Student: The target is a MoaD/ThiS family protein from Planctomycetales: MRLSFAGITIVDSVNDPAMATTFQIPKILRQYCQGQWELRLEGATVRDLLVRLNQEHPGLYRCLCDETGAVRRHINLFVNDDFLFNRQGLDTRIEAGDVVSVFQAVSGG

The starting nanobody, numbered sequentially along its chain, is: QVQLVESGGGSVQPGGSLRLSCVVSGYTFNVYSKGWFRQVPGKGLEWVSGISVRSGRTYYADSVKGRFTISQDNAKNTVYLQMNSLKPEDTAMYYCAALSLDYYTYTYTTYWGKGTQVTVSS

Co-folded model of the target and the binder:
């Protein structure tokens, strides 16, 4: 972070670009984000990432979420390939370097 | 493809301890996460604890944090749940689960065991 008042410039590493999270996109949905395989999105929770996704790629957002903001029933988001989506739902905290992946459920089990 | 077998359930008095085991077998290459869920009859399924296969990172529901410990032995394909300071509200059927991810298709499958009963009563 750079603070510039009273003629003093302070370099601050707390404004670190590593706060962005990698958001991995399945092939079938890449048409909604110009063919990109991954996006870099900022946020402290999965919900925050989805808000940013809606701002930057609204077509992709509509594929993942319904009009109420809920994730569609056949879609799940995973943080670092962990079985986390039911723990805190969209309020699951994310940290720098985390990877969020979009997966579709396979019926069965 | 993936089979899970739980064991170690039983009856204990409040304050007691039990250790649940879950042996995971079959095609486990794509199993990335394992965990425990529980269900009181007539109620919904409640997540209890999870563990990441590769990193070993552990996660707990607030209701069990500090009392339960999940661990794994990857050489034996086994996940454990050590349950200490058991309370009557911990009474439930406990299910082991495994999460399989397919990065080629971006699909996932959850595999479930048949459950092991834990009963905590005087």
């Amino acid at each position: 972070m750079r603070l510039s008042f009273a003629g003093i410039t302070i370099v601050d590493s707390v404004n670190d670009p590593a706060m962005a999270t990698t958001f991995q996109i399945p092939k079938i949905l890449r048409q909604y984000c110009q063919g990109q395989w991954e996006l870099r999105l900022e946020g402290a929770t999965v919900r925050d990432l989805l808000v940013r996704l809606n701002q930057e790629h609204p077509g992709l957002y509509r594929c993942l979420c319904d009009e109420t903001g809920a994730v569609r029933r056949h879609i799940n988001l995973f943080v670092n390939d962990d079985f986390l989506f039911n723990r805190q739902g969209l309020d699951t905290r994310i940290e720098a370097g985390d990877v969020v992946s979009v997966f579709q459920a396979v019926s069965g089990g | 493809q993936v089979q899970l077998v739980e064991s170690g359930g039983g009856s204990v008095q409040p304050g007691g301890s039990l250790r649940l085991s879950c042996v995971v077998s079959g095609y486990t290459f794509n199993v990335y996460s394992k965990g425990w869920f529980r269900q009181v009859p007539g109620k919904g399924l409640e997540w209890v604890s999870g563990i990441s296969v590769r990193s070993g990172r552990t996660y707990y529901a607030d209701s069990v944090k500090g009392r339960f410990t999940i661990s794994q032995d990857n050489a034996k394909n086994t996940v454990y749940l050590q349950m200490n300071s058991l309370k009557p509200e911990d009474t439930a059927m406990y299910y082991c689960a495994a999460l399989s991810l397919d990065y080629y298709t971006y699909t996932y499958t959850t595999y479930w065991g048949k459950g092991t009963q834990v009963t905590v009563s005087s």

All structures and binding effects here are computed predictions, with no measurements behind them.

Student: In the binder's CDR3, T107 rests on target V106, while Y108 hydrogen-bonds to target N76 and lies against F78 and the F103–A105 strand. Could T107→I with Y108→F give a tighter hold?

Tutor: No, the predicted hold is looser, and no reliable pose emerges. Losing the tyrosine hydroxyl may matter, but either replacement could be responsible.

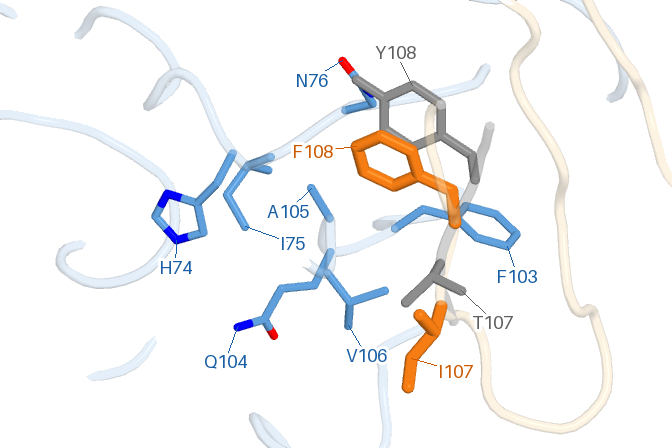
T107→I and Y108→F near target N76, F103 and V106, with old side chains gray, new ones orange and target residues blue. Only one of the repeated predictions is pictured each time, with dashes for its possible hydrogen bonds; some don't hold up in repeat predictions, and the text doesn't count them.

Student: Binder L99 touches target F78 and F83, and binder Y106 touches target P26 and F103. Does L99→E with Y106→F weaken or strengthen the association?

Tutor: Neither, as modelled. The pose shifts and E99 loses target F78, while F106 keeps its packing and adds target Q24. That hydroxyl seems dispensable here.

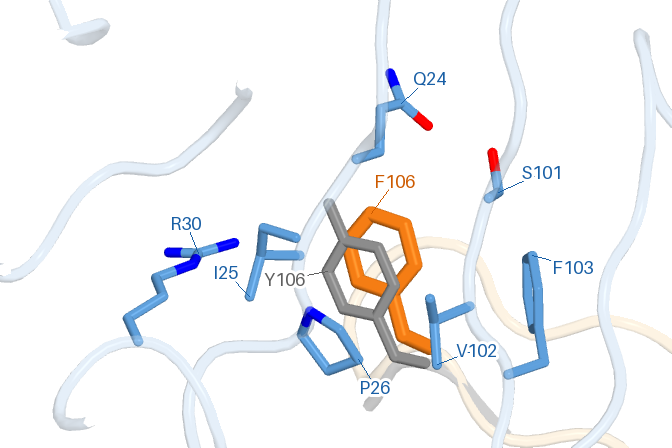
Y106→F beside target Q24, P26 and F103.

Student: Binder Y59, in CDR2, hydrogen-bonds to target D82 and touches L84 and R87. Binder Y103 bonds to target D81 and touches its F103, and binder T109 grazes target V106. Do Y59→N, Y103→F and T109→K weaken binding?

Tutor: No, predicted binding is far stronger, and this becomes the working design. In a shifted pose, N59 bonds to the target's F85 backbone, binder F103 meets target F83 and F103, and binder R57 gains a salt bridge to target D82. K109 still makes little contact. A better fit to the aromatic patch is plausible, though the three share the credit.

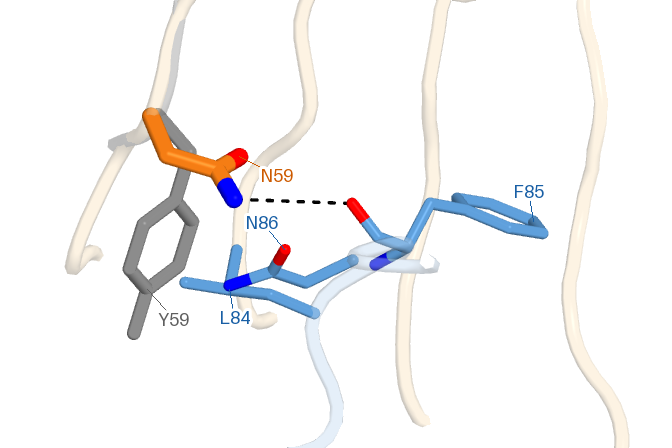
Y59→N beside target L84, F85 and N86.

Student: Binder Y106 and Y108 both pair backbones with target Q104, their rings flanking that strand. Do Y106→F and Y108→K reduce the hold?

Tutor: Yes, the computed hold falls sharply, with no dependable pose. F106 is tolerated in the earlier candidate, so suspicion falls on lysine replacing the broadly packed ring at 108.

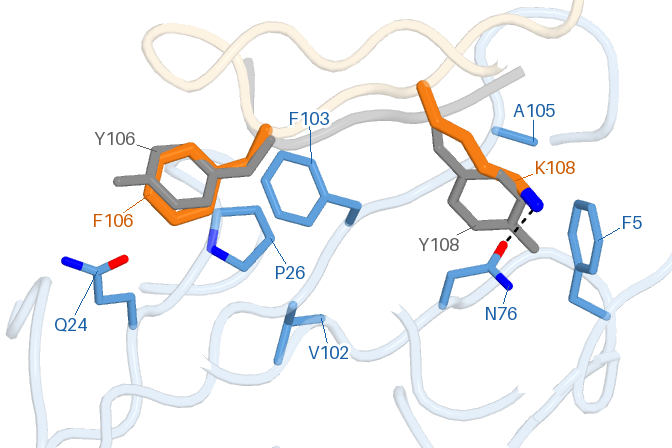
Y106→F and Y108→K near target P26, N76 and F103.

Student: Binder K34, in CDR1, only brushes target F85, as binder K109 does target V106. Could K34→F with K109→Y tighten the hold?

Tutor: No, it is predicted to be much looser. Y109 packs against target V106, but F34 finds no lasting partner, and binder Y32 and S33 lose their contact and hydrogen bond, respectively, with target F83. The bulky F34 may disturb its neighbours.

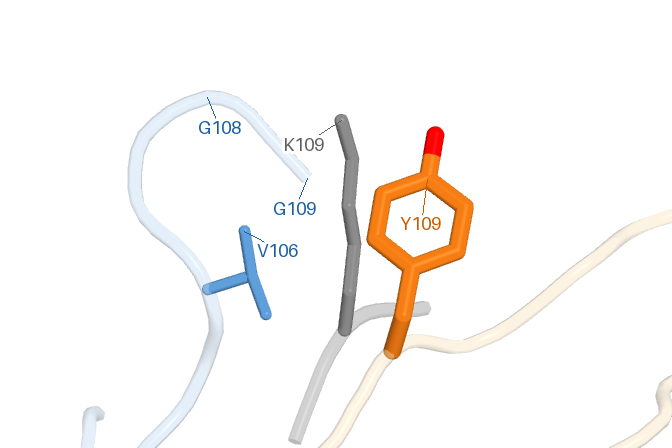
K109→Y beside target V106, G108 and G109.

Student: Binder S33 bonds to the target's F83 backbone, and binder Y108 to its R73 backbone. Does S33→I with Y108→K weaken or strengthen the association?

Tutor: It weakens it greatly in the model, leaving no trustworthy pose. K108 recurs, so this says little about I33 itself.

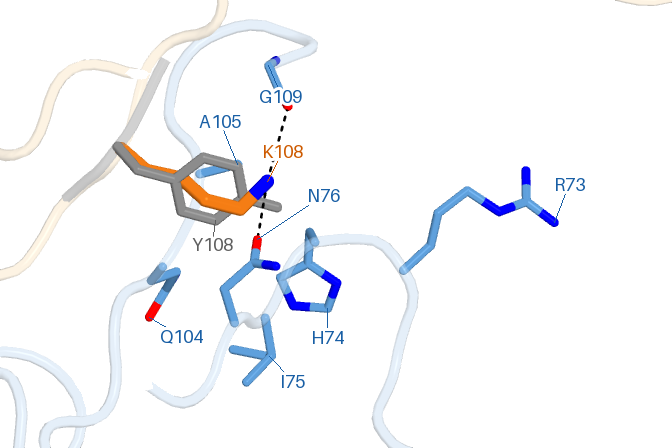
Y108→K near target R73, N76 and Q104.

Student: With binder S33 on target F83 and both tyrosines along the target's Q104 strand, do S33→A, Y106→A and Y108→E weaken binding?

Tutor: Yes, severely, by prediction, and the binder has no convincing placement. Removing two rings and a hydroxyl probably strips away too much contact.

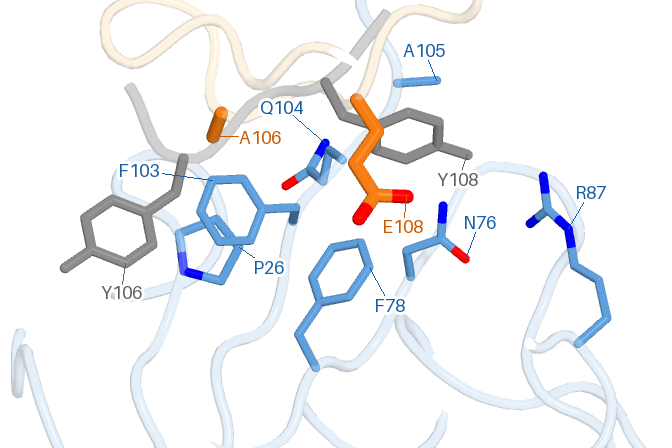
Y106→A and Y108→E near target P26, N76 and F103.

Student: Binder N59 touches target L84 and bonds to the F85 backbone, while binder Y106 covers target Q24, P26 and F103. Do N59→R and Y106→W reduce the hold?

Tutor: Yes, the expected hold drops steeply. W106 keeps the same partners. R59 forms a salt bridge with target D82, but binder R57 loses its own, and the F85 backbone bond goes. The new charge pair may merely displace an existing one.

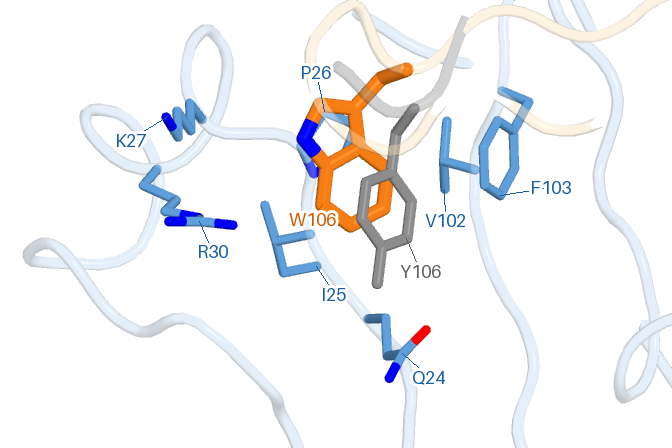
Y106→W beside target Q24, P26 and F103.

Student: Binder K34 and N59 sit by target F85, and binder Y106 on target P26. Could K34→M, N59→Y and Y106→Q give a tighter hold?

Tutor: No, the modelled hold is far looser. The pose moves: Y59 bonds to target D82, Q106 bonds to target R30 and the K27 backbone, and M34 has no steady contact. Several contacts with target F83 and F85 disappear, which the new hydrogen bonds apparently cannot offset.

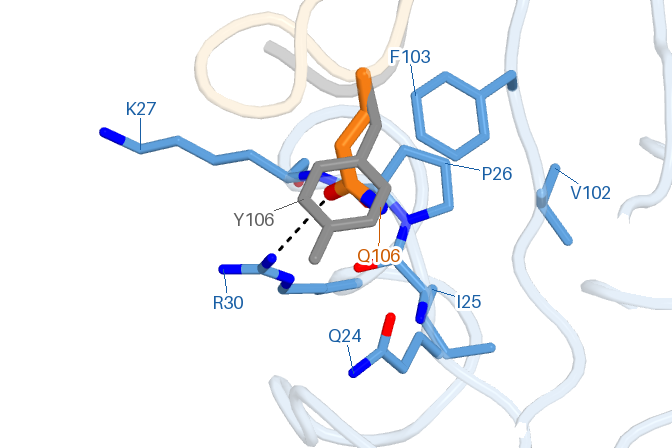
Y106→Q beside target P26, K27 and R30.

Student: Binder L99, F103 and Y108 together cover target F78, F83, F85 and F103. Does combining L99→D, F103→Y and Y108→K weaken or strengthen the association?

Tutor: It weakens it heavily, the prediction says, with no settled pose. Two charges facing aromatic rings are likely costly to bury.

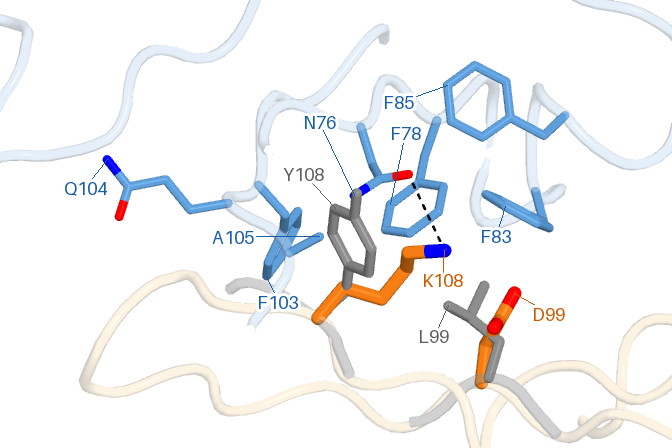
L99→D and Y108→K near target F78, F83 and F103.

Student: Binder N59 bonds to target F85, while binder T107 skims the target strand that Y108 grips. Do N59→Y, T107→S and Y108→K weaken binding?

Tutor: Yes, predicted binding is much weaker, again without a reliable pose. Every K108 candidate so far behaves this way, although none tests it alone.

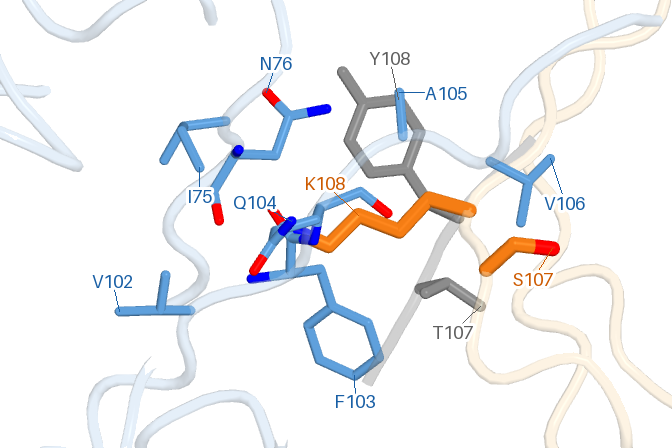
T107→S and Y108→K near target N76, Q104 and V106.

Student: Binder N59 lies on target L84, and binder L101 on target F78, F83 and F103. Do N59→Y and L101→M reduce the hold?

Tutor: Yes, markedly, in the computation. Y59 returns to target D82 and the pose shifts. M101 misses target F83, and binder A97 and L99 lose target F85. A large residue at 59 may favor a poorer seating.

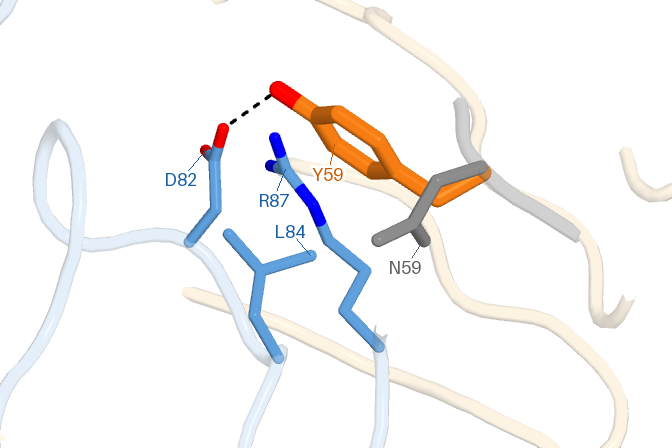
N59→Y beside target D82, L84 and R87.

Student: Binder F29 has no steady contact, binder G50 grazes target L84, and binder L99 touches target F78, F83 and F85. Could F29→D, G50→T and L99→F tighten the hold?

Tutor: Yes, the predicted hold is tighter, and all three enter the working design. T50 packs against target F85, F99 against F83 and F85, and D29 makes no lasting contact. Binder S33 and S52 now bond to target D82 and the D81 backbone, respectively. Fuller packing around target F85 may explain the gain.

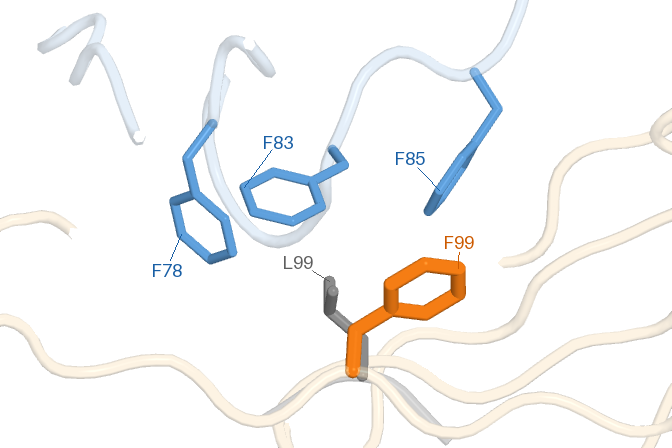
L99→F beside target F78, F83 and F85.

Student: Binder S33 bonds to target D82, binder R57 now forms a salt bridge with target D81, and binder D102 hardly reaches target F103. Does S33→G with R57→S and D102→V weaken or strengthen the association?

Tutor: It weakens it substantially, as modelled. G33 loses contact, S57 only brushes target D82, and V102 adds little. Binder S55 picks up a bond to target D82, seemingly too little compensation.

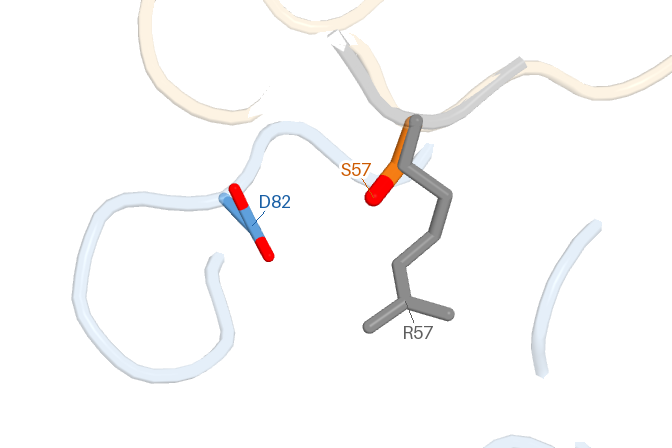
R57→S beside target D82.

Student: Binder S33 and S52 both hydrogen-bond around target D81 and D82. Do S33→I and S52→A weaken binding?

Tutor: No, they are predicted to strengthen it, and both join the working design. I33 packs against target F78, D82 and F83, and A52 against D81. Binder R57 loses its salt bridge, but binder T50 and N59 take over bonding to target D82. The binder seems to gain nonpolar packing while keeping that carboxylate satisfied.

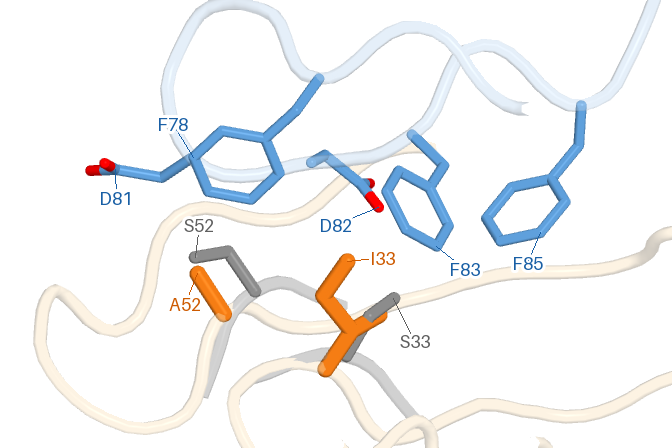
S33→I and S52→A near target F78, D81, D82 and F83.

Student: Binder T50 bonds to target D82 and touches F85, while binder S55 bonds to target D81. Do T50→I and S55→F reduce the hold?

Tutor: Yes, the expected hold is far weaker. I50 packs on target F83 and F85, and F55 on D81, but both hydroxyl bonds vanish, as does binder N59's bond to target D82. The acids are probably left covered with too few partners.

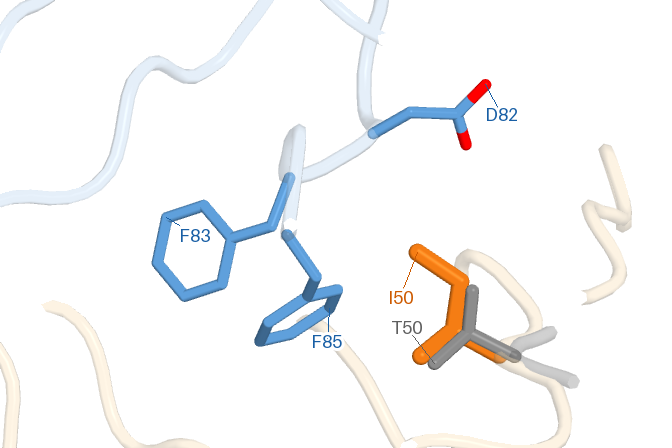
T50→I beside target D82, F83 and F85.

Student: Binder A52 touches target D81, binder F99 target F83 and F85, and binder Y108 target N76 and the strand beyond F103. Could A52→N, F99→Y and Y108→R give a tighter hold?

Tutor: No, the computed hold is much looser. Yet N52 bonds to the target's D81 backbone, Y99 keeps its partners and R108 keeps most. Binder I33 loses target F83, but the contacts hardly explain so large a drop.

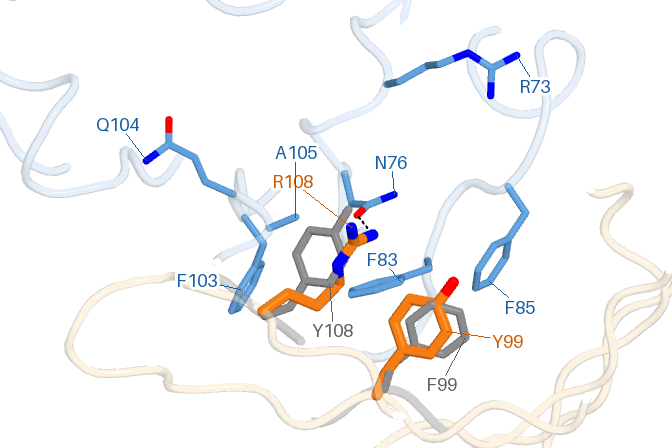
F99→Y and Y108→R near target N76, F83 and F85.

Student: Binder I33 sits on target F78, D82 and F83, and binder Y106 and Y108 bond to target Q24 and N76. Does combining I33→L, Y106→E and Y108→L weaken or strengthen the association?

Tutor: It weakens it drastically in the prediction, with no credible pose. Neither glutamate nor leucine is likely to match a tyrosine's flat packing surface.

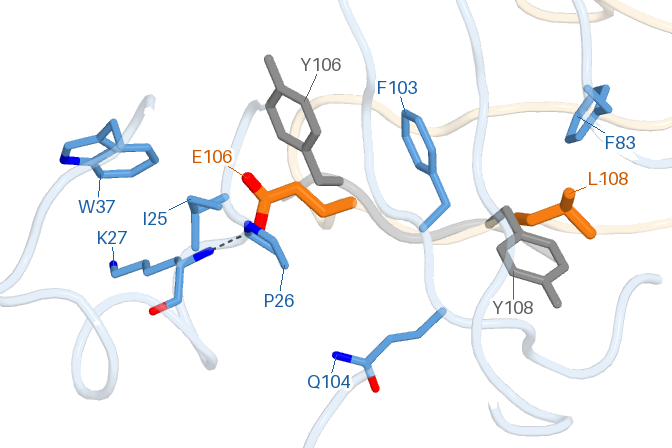
Y106→E and Y108→L near target P26, F83 and F103.

Student: Binder D102 grazes target F103, binder Y106 covers target P26 and F103, and binder T107 touches target V106. Do D102→E, Y106→D and T107→I weaken binding?

Tutor: Yes, predicted binding is far weaker, and no dependable pose is found. Aspartate probably suits that nonpolar surface poorly, though I107 also appears in an earlier candidate that lacks a reliable pose.

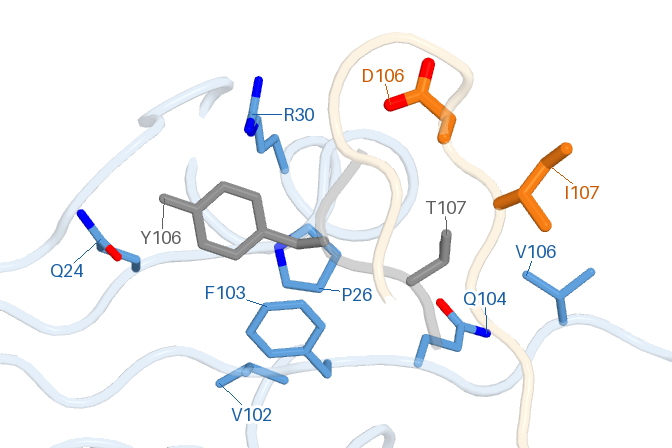
Y106→D and T107→I near target P26, F103 and V106.

Student: Which design is best overall?

Tutor: The one carrying F29→D, S33→I, G50→T, S52→A, Y59→N, L99→F, Y103→F and T109→K. Its modelled interface is confident, and its predicted binding far exceeds the start's: QVQLVESGGGSVQPGGSLRLSCVVSGYTDNVYIKGWFRQVPGKGLEWVSTIAVRSGRTNYADSVKGRFTISQDNAKNTVYLQMNSLKPEDTAMYYCAAFSLDFYTYTYKTYWGKGTQVTVSS

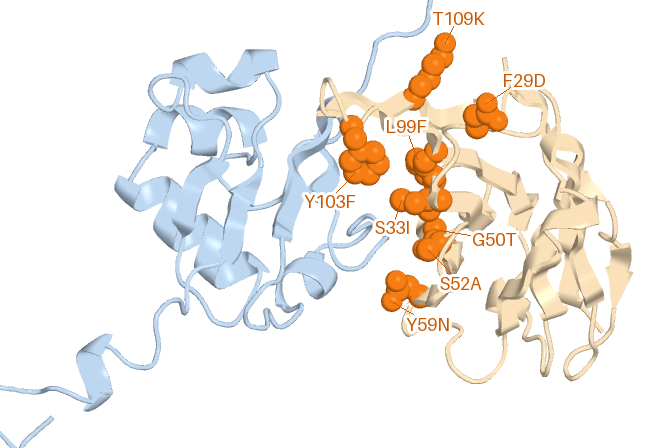
The final complex, with the target pale blue, the binder pale orange and side chains differing from the start as orange spheres.

Student: What does this target want from a binder?

Tutor: The predictions favor nonpolar cover for target F78, F83, F85 and F103, supplied by binder I33, F99, L101 and F103, with framework F37 and W47 helping at F85. They favor small hydrogen-bonding side chains at binder 50, 55 and 59 for target D81 and D82, with R57 nearby. Along the target's Q104 strand, they favor backbone pairing with tyrosine at binder 108 and tyrosine, or perhaps phenylalanine, at 106.

They disfavor replacing Y108, putting acids at 106, enlarging 59, and trading the hydroxyls at 50 and 55 for hydrophobic bulk. Since every candidate combines replacements, these preferences for individual positions remain inferences.